Edits to a minibinder against a thioredoxin-like fold protein

The target is a thioredoxin-like fold domain-containing protein from Betaproteobacteria.

Target sequence: MTTATATPNESRPKASALPLPSSLKTAASGAAGRGQPLVVMTTLDGCPYCEVVRNNYLLPMLRAGEIEAVQIDVLDKRRNLQNFEGELVSPADQARAWKARFTPTVLFFDAQGREVAERLVGIGLPDFYGAYLDARLKEARARLR

Starting binder sequence: NKYLSEEQLEELEEAIKELFEEQEPEEVYEDEDENGDPILVFRFGDEILYYNPKTRMLVRVNAKGKILNPMHFPLKQ

This is the structural model for those sequences.
């Protein structure tokens, strides 16, 4: 029997997501107004290391008001996203344009869409991810000032 | 590869070259694990990159056999 028998029984917890942006320009301008880079995480359903970065680092920091962060799904061709050039693109196309299709990738932008710290590609050595992130945030904040 | 189209394989290869700053792998081949699940192998000197199309996981292994920097890469459906 292969018929879908109903809405899947969602026994798995609903993942807490970072905000899904409608406009990168607006999100980054808002972040810059608070002296922060816009942190963008590329993500993919079924990516365990995306869950590590999101749940152990970015979400707690966002909820504490320490960063400004959003996510984009690298396979999402259905949503419209205003990019830094003002064009409407899909999140998938934007991730491709950034060459940021490996997940998780974490990028750091100023209000003009320039990367103000070296992006983090993959999880690296997991015990050190917090240190990688802290260093990038410090670099990005300094370049905004 | 019975699990990847030619287009999917080309896309994966291009993305992996981006990770290795446009270096070409010395060897690219398909293999299977003990359960018959496919793996793709990319050799870069002493380092090996393994890609599992079922899980979409990419794992880099250095010359000492240490697993480095696991990540995921999506394939077009």
């Amino acid at each position: 029997m292969t018929t879908a028998t109903a809405t899947p029984n969602e026994s798995r917890p609903k993942a807490s997501a970072l905000p899904l942006p409608s406009s990168l320009k607006t999100a980054a301008s808002g972040a810059a107004g608070r002296g922060q880079p816009l942190v963008v995480m590329t993500t993919l359903d079924g990516c365990p290391y995306c869950e590590v970065v999101r749940n152990n680092y970015l979400l707690p920091m966002l909820r504490a008001g320490e960063i400004e962060a959003v996510q984009i799904d690298v396979l999402d061709k259905r949503r419209n996203l205003q990019n830094f050039e003002g064009e409407l693109v899909s999140p998938a196309d934007q991730a491709r344009a950034w060459k940021a299709r490996f997940t998780p990738t974490v990028l750091f932008f100023d209000a003009q869409g320039r990367e103000v710290a070296e992006r983090l590609v993959g999880i690296g050595l997991p015990d050190f991810y917090g240190a990688y992130l802290d260093a990038r945030l410090k670099e990005a904040r300094a370049r905004l000032r | 590869n019975k699990y990847l189209s030619e287009e999917q394989l080309e896309e994966l290869e291009e993305a992996i070259k981006e990770l290795f700053e446009e270096q070409e792998p010395e060897e690219v081949y398909e293999d299977e694990d003990e359960n018959g699940d496919p793996i793709l192998v990319f050799r870069f000197g002493d380092e090996i990159l393994y890609y599992n199309p079922k899980t979409r996981m990419l794992v880099r292994v250095n010359a000492k056999g240490k697993i480095l920097n696991p990540m995921h890469f999506p394939l077009k459906q």

All structures and binding effects described here are computed, and none has been measured.

1. The first step changes binder Asn69 to His, and the variant is predicted to bind far less strongly than the starting sequence, which remains the working design. Asn69, in the binder's fifth strand, hydrogen-bonds to the backbone of target Val121, Ile123 and Gly124 and lies against Gly122 and Gly124. With histidine, the complex cannot be modelled reliably. A small amide can both donate and accept hydrogen bonds close to an exposed backbone, and the bulkier ring probably cannot reproduce that geometry.

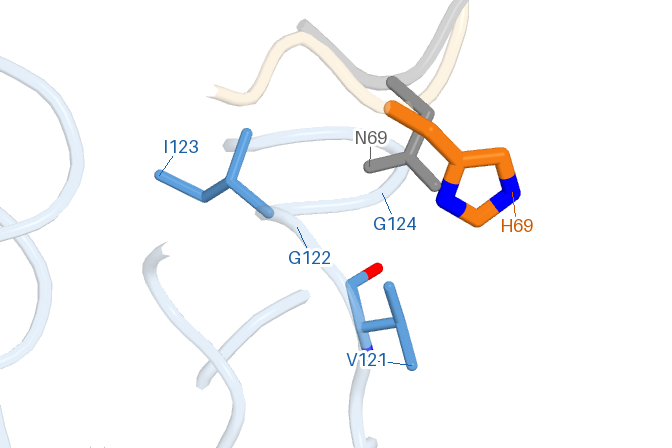
Binder Asn69 to His beside target Val121, Gly122, Ile123 and Gly124, with the old side chain gray, the new one orange and the target's residues blue. In every panel, a dashed line is a polar contact in that particular model; a bond that most other predictions lack is treated as absent in the text.

2. For Asn69 to Gln, predicted affinity is lower than that of the working design. Glutamine keeps a contact and a backbone hydrogen bond with target Val121 but loses the rest of the network, and binder Met71 leaves target Gly122. The amide is the same, so the extra methylene seems to carry it out of register with the loop.

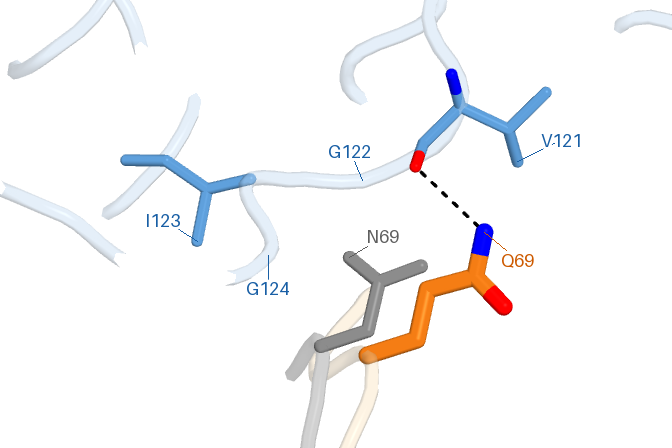
Asn69 to Gln, with target Val121 through Gly124.

3. With Glu11 to Phe, modelled binding is diminished. Glu11, in the binder's first helix, forms salt bridges with target Arg96 and Arg101. Phenylalanine rests against both arginines but cannot balance their charge, which suggests that this site benefits more from an acid than from added contact surface.

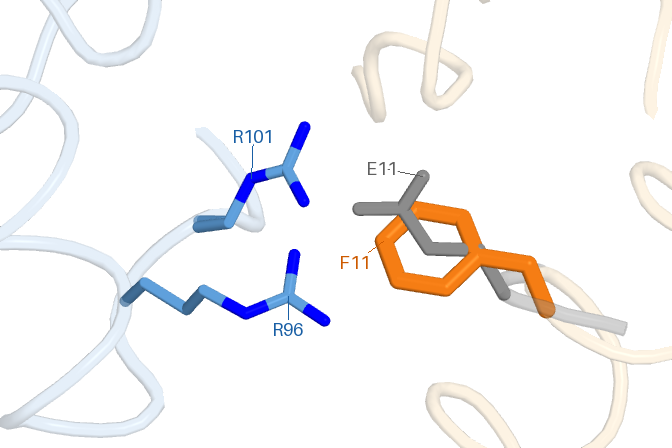
Glu11 to Phe, with target Arg96 and Arg101.

4. After Phe73 to Asn, the binder is expected to show a large loss in affinity. Phe73 sits in the loop following the fifth strand, against target Arg101 and Phe102, whereas the asparagine variant yields no dependable bound structure. A short polar side chain presumably cannot replace the broad nonpolar face that covers these residues.

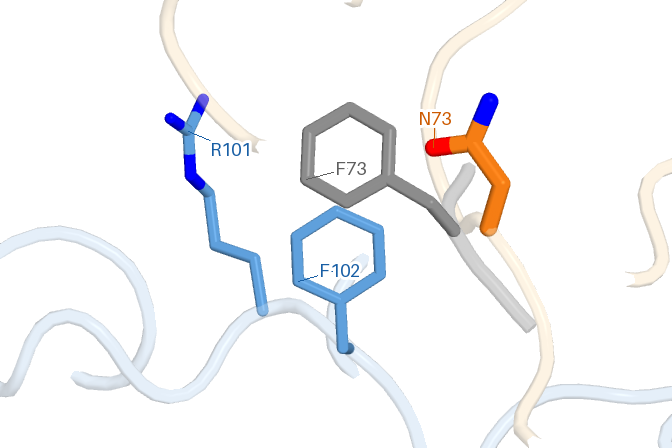
Phe73 to Asn, with target Arg101 and Phe102.

5. Relative to the working design, Ala15 to Trp greatly weakens the predicted association. The methyl group of Ala15 touches target Phe102 from the first helix. The tryptophan variant cannot be placed on the target with confidence, plausibly because the indole needs much more room than the helix leaves here.

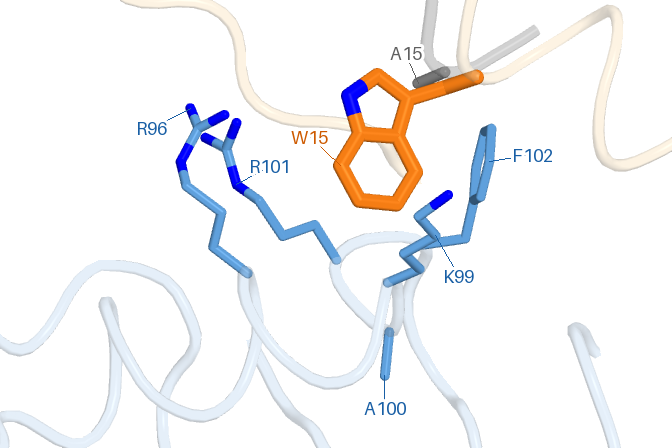
Ala15 to Trp, with target Arg96, Lys99, Ala100, Arg101 and Phe102.

6. The Asn69 to Gly variant is computed to bind less strongly than the working design. Glycine removes the side chain that engages the target backbone from Val121 to Gly124, and the binding arrangement becomes uncertain. Since glycine adds no bulk, the result implies that asparagine makes a contribution of its own beyond simply fitting the space.

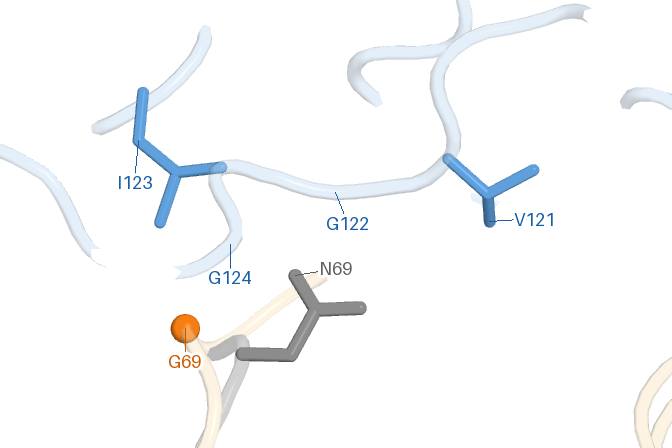
Asn69 to Gly, with target Val121 through Gly124.

7. For Ala15 to Val, the expected affinity is lower. Valine contacts target Phe102 just as alanine does, so the contacts alone do not explain the difference. Its branched side chain may crowd the site, and it is also less suited to a helix.

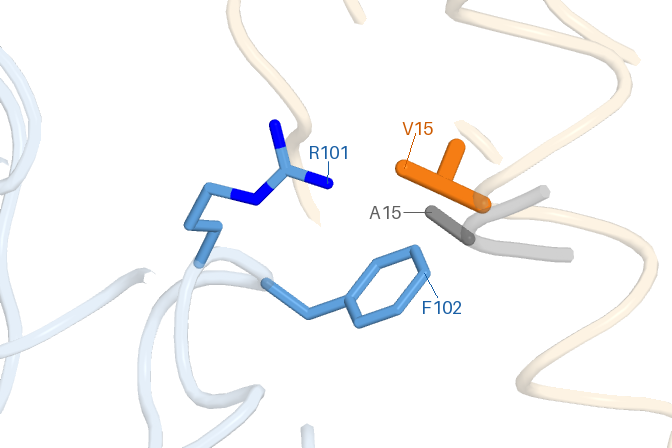
Ala15 to Val, with target Arg101 and Phe102.

8. When Ala15 is changed to Phe, predicted binding is diminished. The ring keeps the contact with target Phe102 and reaches Arg96 and Arg101, while binder Pro74 gains a backbone hydrogen bond to Arg101. The added contacts evidently do not pay for accommodating the ring, consistent with a site where the helix prefers to lie close to the target.

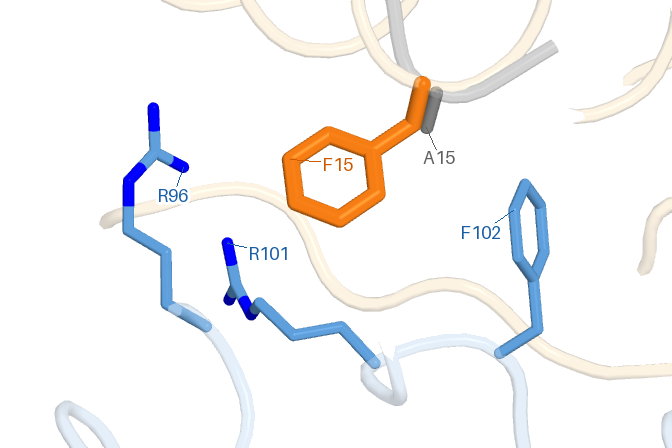
Ala15 to Phe, with target Arg96, Arg101 and Phe102.

9. After Pro70 to Ile, the binder shows a large predicted gain in affinity, and this variant becomes the working design. Pro70, in the fifth strand, lies against target Tyr49 and Ile123. Isoleucine keeps the Tyr49 contact and replaces the packing on Ile123 with a hydrogen bond between the two backbones. Proline lacks an amide hydrogen and fits poorly in strands, so removing it probably lets the strand pair with the target. Binder Glu14 and Glu18 also gain salt bridges to target Arg96 and Arg101, respectively, although Asn69 loses its hold on target Gly122 and Gly124.

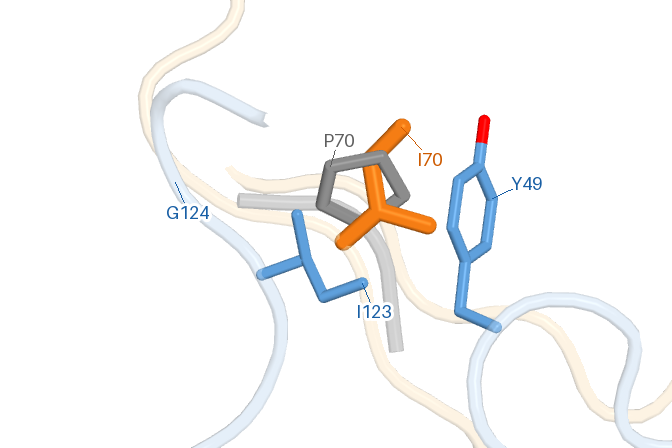
Pro70 to Ile, with target Tyr49, Ile123 and Gly124.

10. Against the new working design, Ala15 to Met greatly weakens the modelled association. Methionine touches target Arg101 as well as Phe102, but binder Glu11 and Glu14 both lose their salt bridges to target Arg96. Even a flexible side chain appears to disturb the seating of the helix.

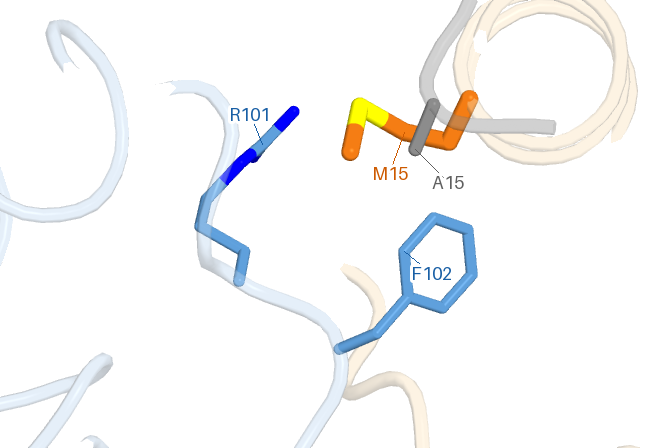
Ala15 to Met, with target Arg101 and Phe102.

11. The Ile70 to Phe variant is predicted to bind less strongly than the working design. Phenylalanine retains both the contact with target Tyr49 and the backbone hydrogen bond to Ile123, and binder Met57 now reaches Tyr49 too. These contacts do not account for the decline, and isoleucine is kept.

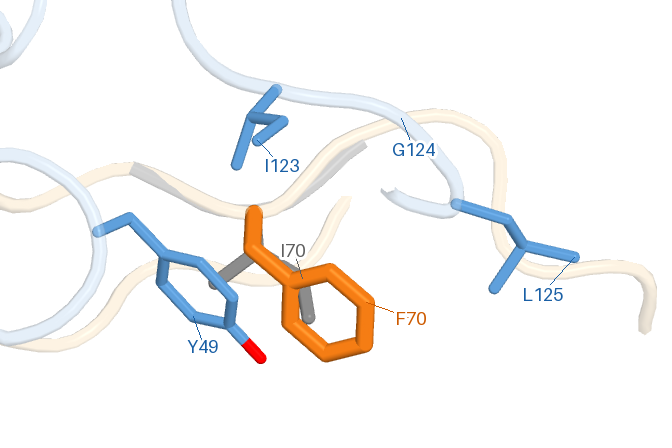
Ile70 to Phe, with target Tyr49, Ile123, Gly124 and Leu125.

12. For Leu68 to Ile, computed affinity is similar to that of the working design, and the edit is not carried forward. Leu68, in the fifth strand, only grazes target Gly124, and isoleucine is just as loosely associated with Ile123, Gly124 and Leu125. The position seems too peripheral for a change of branching to matter.

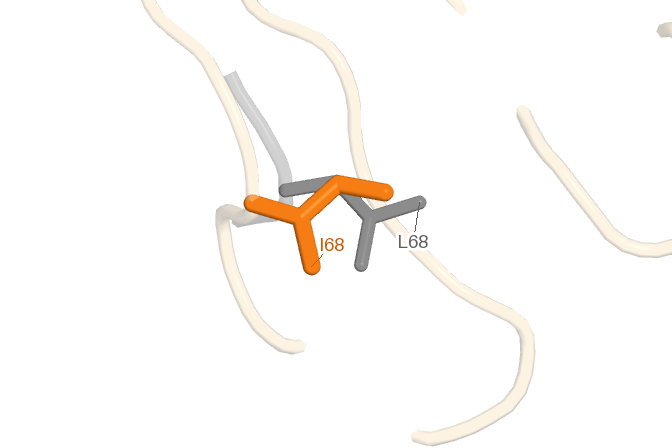
Leu68 to Ile, with no target residue near enough to be drawn.

13. With Leu19 to Ile, expected binding is diminished. Both residues contact target Phe102 from the first helix, so no lost partner explains the result. Moving the branch nearer the backbone may worsen the fit against the ring or make the helix less favorable.

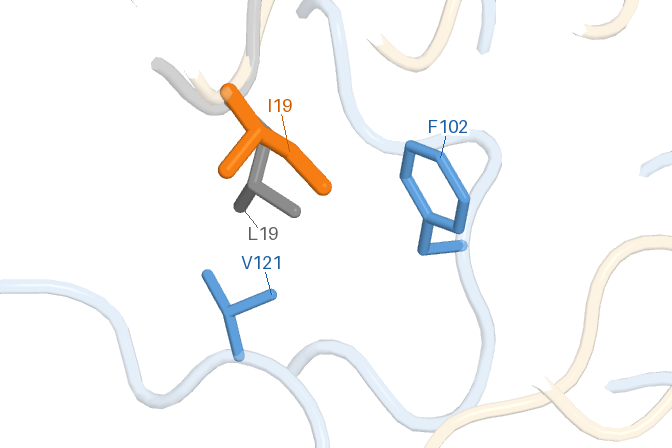
Leu19 to Ile, with target Phe102 and Val121.

14. After His72 to Tyr, the binder shows a predicted gain in affinity, and the edit joins Ile70 in the working design. His72, in the fifth strand, lies against target Cys47 and Pro48 and makes a backbone-to-backbone hydrogen bond with Thr103. Tyrosine preserves all of this and also reaches target Tyr49. The larger aromatic side chain probably covers this mostly nonpolar patch more fully without upsetting the backbone pairing.

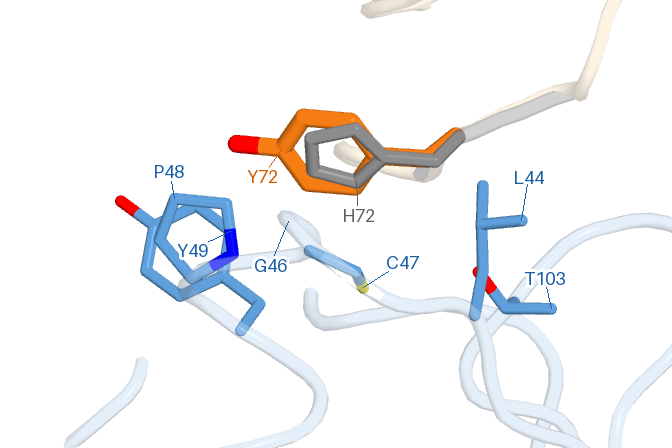
His72 to Tyr, with target Leu44, Gly46, Cys47, Pro48, Tyr49 and Thr103.

15. Relative to the working design, Glu14 to Phe leaves the modelled association about the same, and the edit is not retained. The salt bridges from this helical position to target Arg96 and Arg101 give way to a glancing contact with Arg101, and binder Glu18 loses its bridge as well. Meanwhile, binder Asn69 recovers its contact and hydrogen bond with target Gly124, and Ile70 settles against Ile123. Either these changes offset one another or the bridges contribute little.

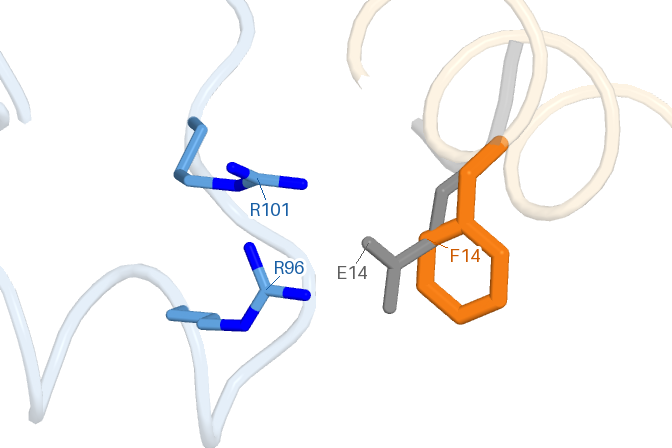
Glu14 to Phe, with target Arg96 and Arg101.

16. Ala15 to Met, now made alongside Tyr72, gives a variant predicted to bind far less strongly than the working design. Methionine again adds target Arg101 to the Phe102 contact, while binder Glu14 and Glu18 lose their salt bridges. Because the same bridges disappear at little cost in step 15, their loss may be a symptom of crowding rather than the main cause.

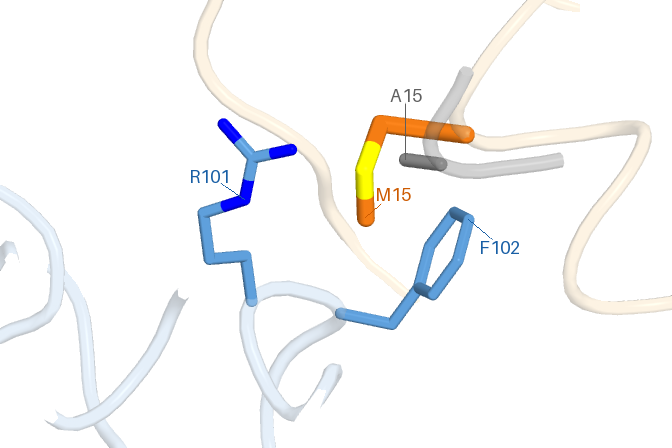
Ala15 to Met, with target Arg101 and Phe102.

17. For Ile70 to Tyr, predicted affinity is higher, and the variant becomes the working design. Tyrosine keeps the contact with target Tyr49 and the backbone hydrogen bond to Ile123, and adds packing against Ile123 and Pro126. Binder Asn69 regains its contact and hydrogen bond with target Gly124, and binder Arg56 hydrogen-bonds to the backbone of target Gly46. The longer reach of tyrosine may explain why it fares better than phenylalanine in step 11, but that variant still has His72, so the hydroxyl's effect is not isolated.

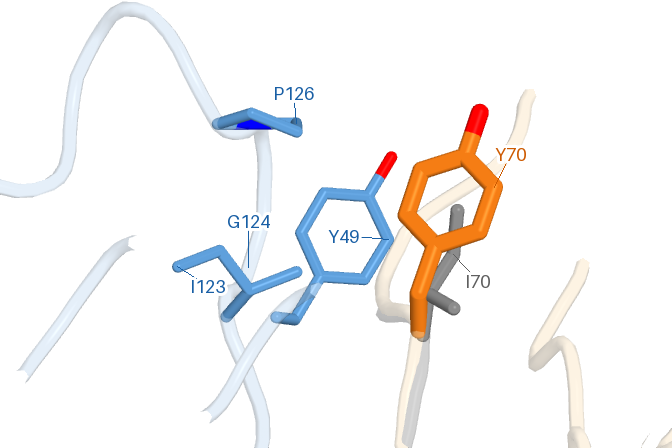
Ile70 to Tyr, with target Tyr49, Ile123, Gly124 and Pro126.

18. When Ala15 to Met is made with both tyrosines present, computed binding is diminished, though less severely than before. Methionine now lies against target Lys99 and Phe102, and the salt bridges from binder Glu14 and Glu18 are again lost. The side chain finds a different neighbor but apparently still fits less well than alanine.

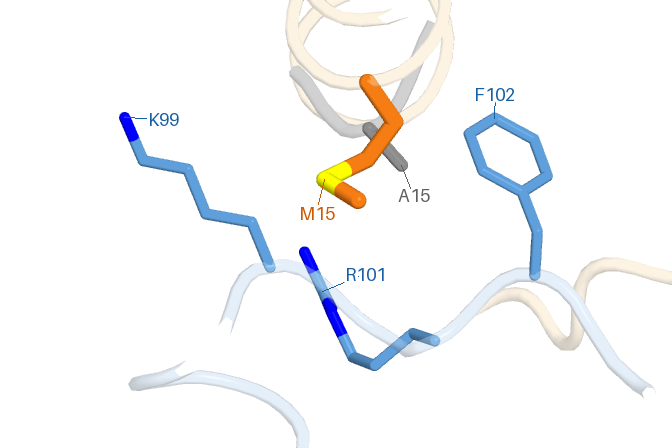
Ala15 to Met, with target Lys99, Arg101 and Phe102.

19. After Asn69 to Thr, the binder is expected to show a large loss in affinity. Threonine touches target Ile123 but makes none of asparagine's hydrogen bonds to the backbone of Val121, Ile123 and Gly124. Binder Arg56 also loses its contact with target Leu44 and its hydrogen bonds to the backbone of Asp45 and Gly46. A short, branched alcohol seems unable to stand in for the amide, and Asn69 stays.

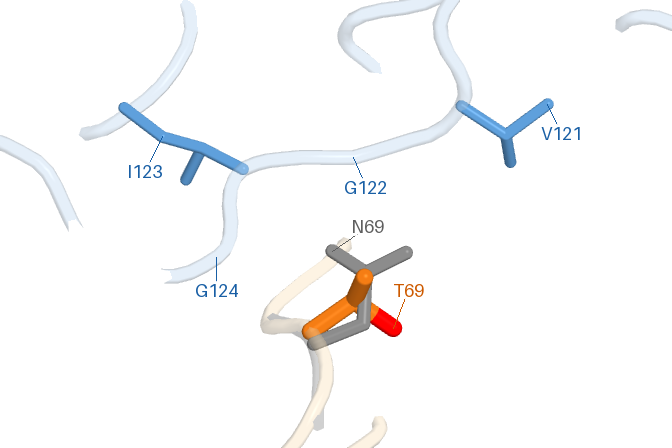
Asn69 to Thr, with target Val121 through Gly124.

The best design overall is that of step 17, which carries Pro70 to Tyr, by way of isoleucine, and His72 to Tyr. It is predicted to bind far more strongly than the starting binder, and its interface is modelled with confidence.

Final binder sequence: NKYLSEEQLEELEEAIKELFEEQEPEEVYEDEDENGDPILVFRFGDEILYYNPKTRMLVRVNAKGKILNYMYFPLKQ

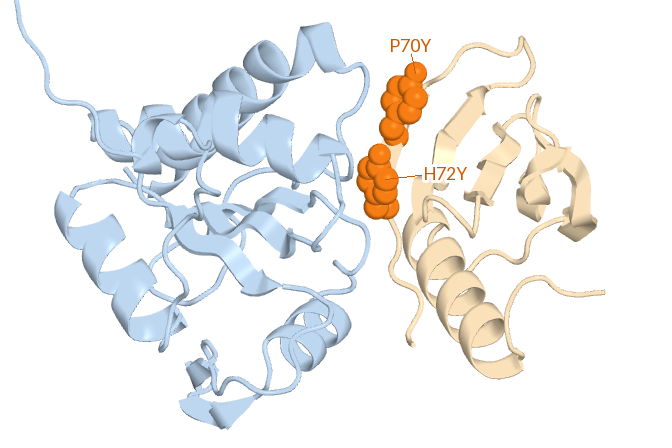
The whole final complex, with the target pale blue, the binder pale orange and the side chains that differ from the start as orange spheres.

Against this target, the predictions favor a binder strand that hydrogen-bonds through its backbone to target Ile123 and Thr103, from positions 70 and 72. Tyrosine is the best residue tried at both, together covering target Cys47, Pro48, Tyr49, Ile123 and Pro126. Proline is best avoided at 70, and phenylalanine does not match tyrosine's gain there. Position 69 calls for asparagine, whose amide suits the target backbone from Val121 to Gly124 better than any longer, shorter or bulkier replacement tried.

Around target Phe102, the predictions favor the aromatic ring of binder Phe73 over a small polar residue, leucine over isoleucine at 19, and alanine at 15, where every enlargement tried lowers predicted affinity. Facing target Arg96 and Arg101, they favor keeping the acid at binder position 11, while position 14 is more tolerant, as is the peripheral position 68. Extra bulk appears useful where it extends a paired strand over nonpolar target surface, and is best avoided where the helix already lies close to Phe102.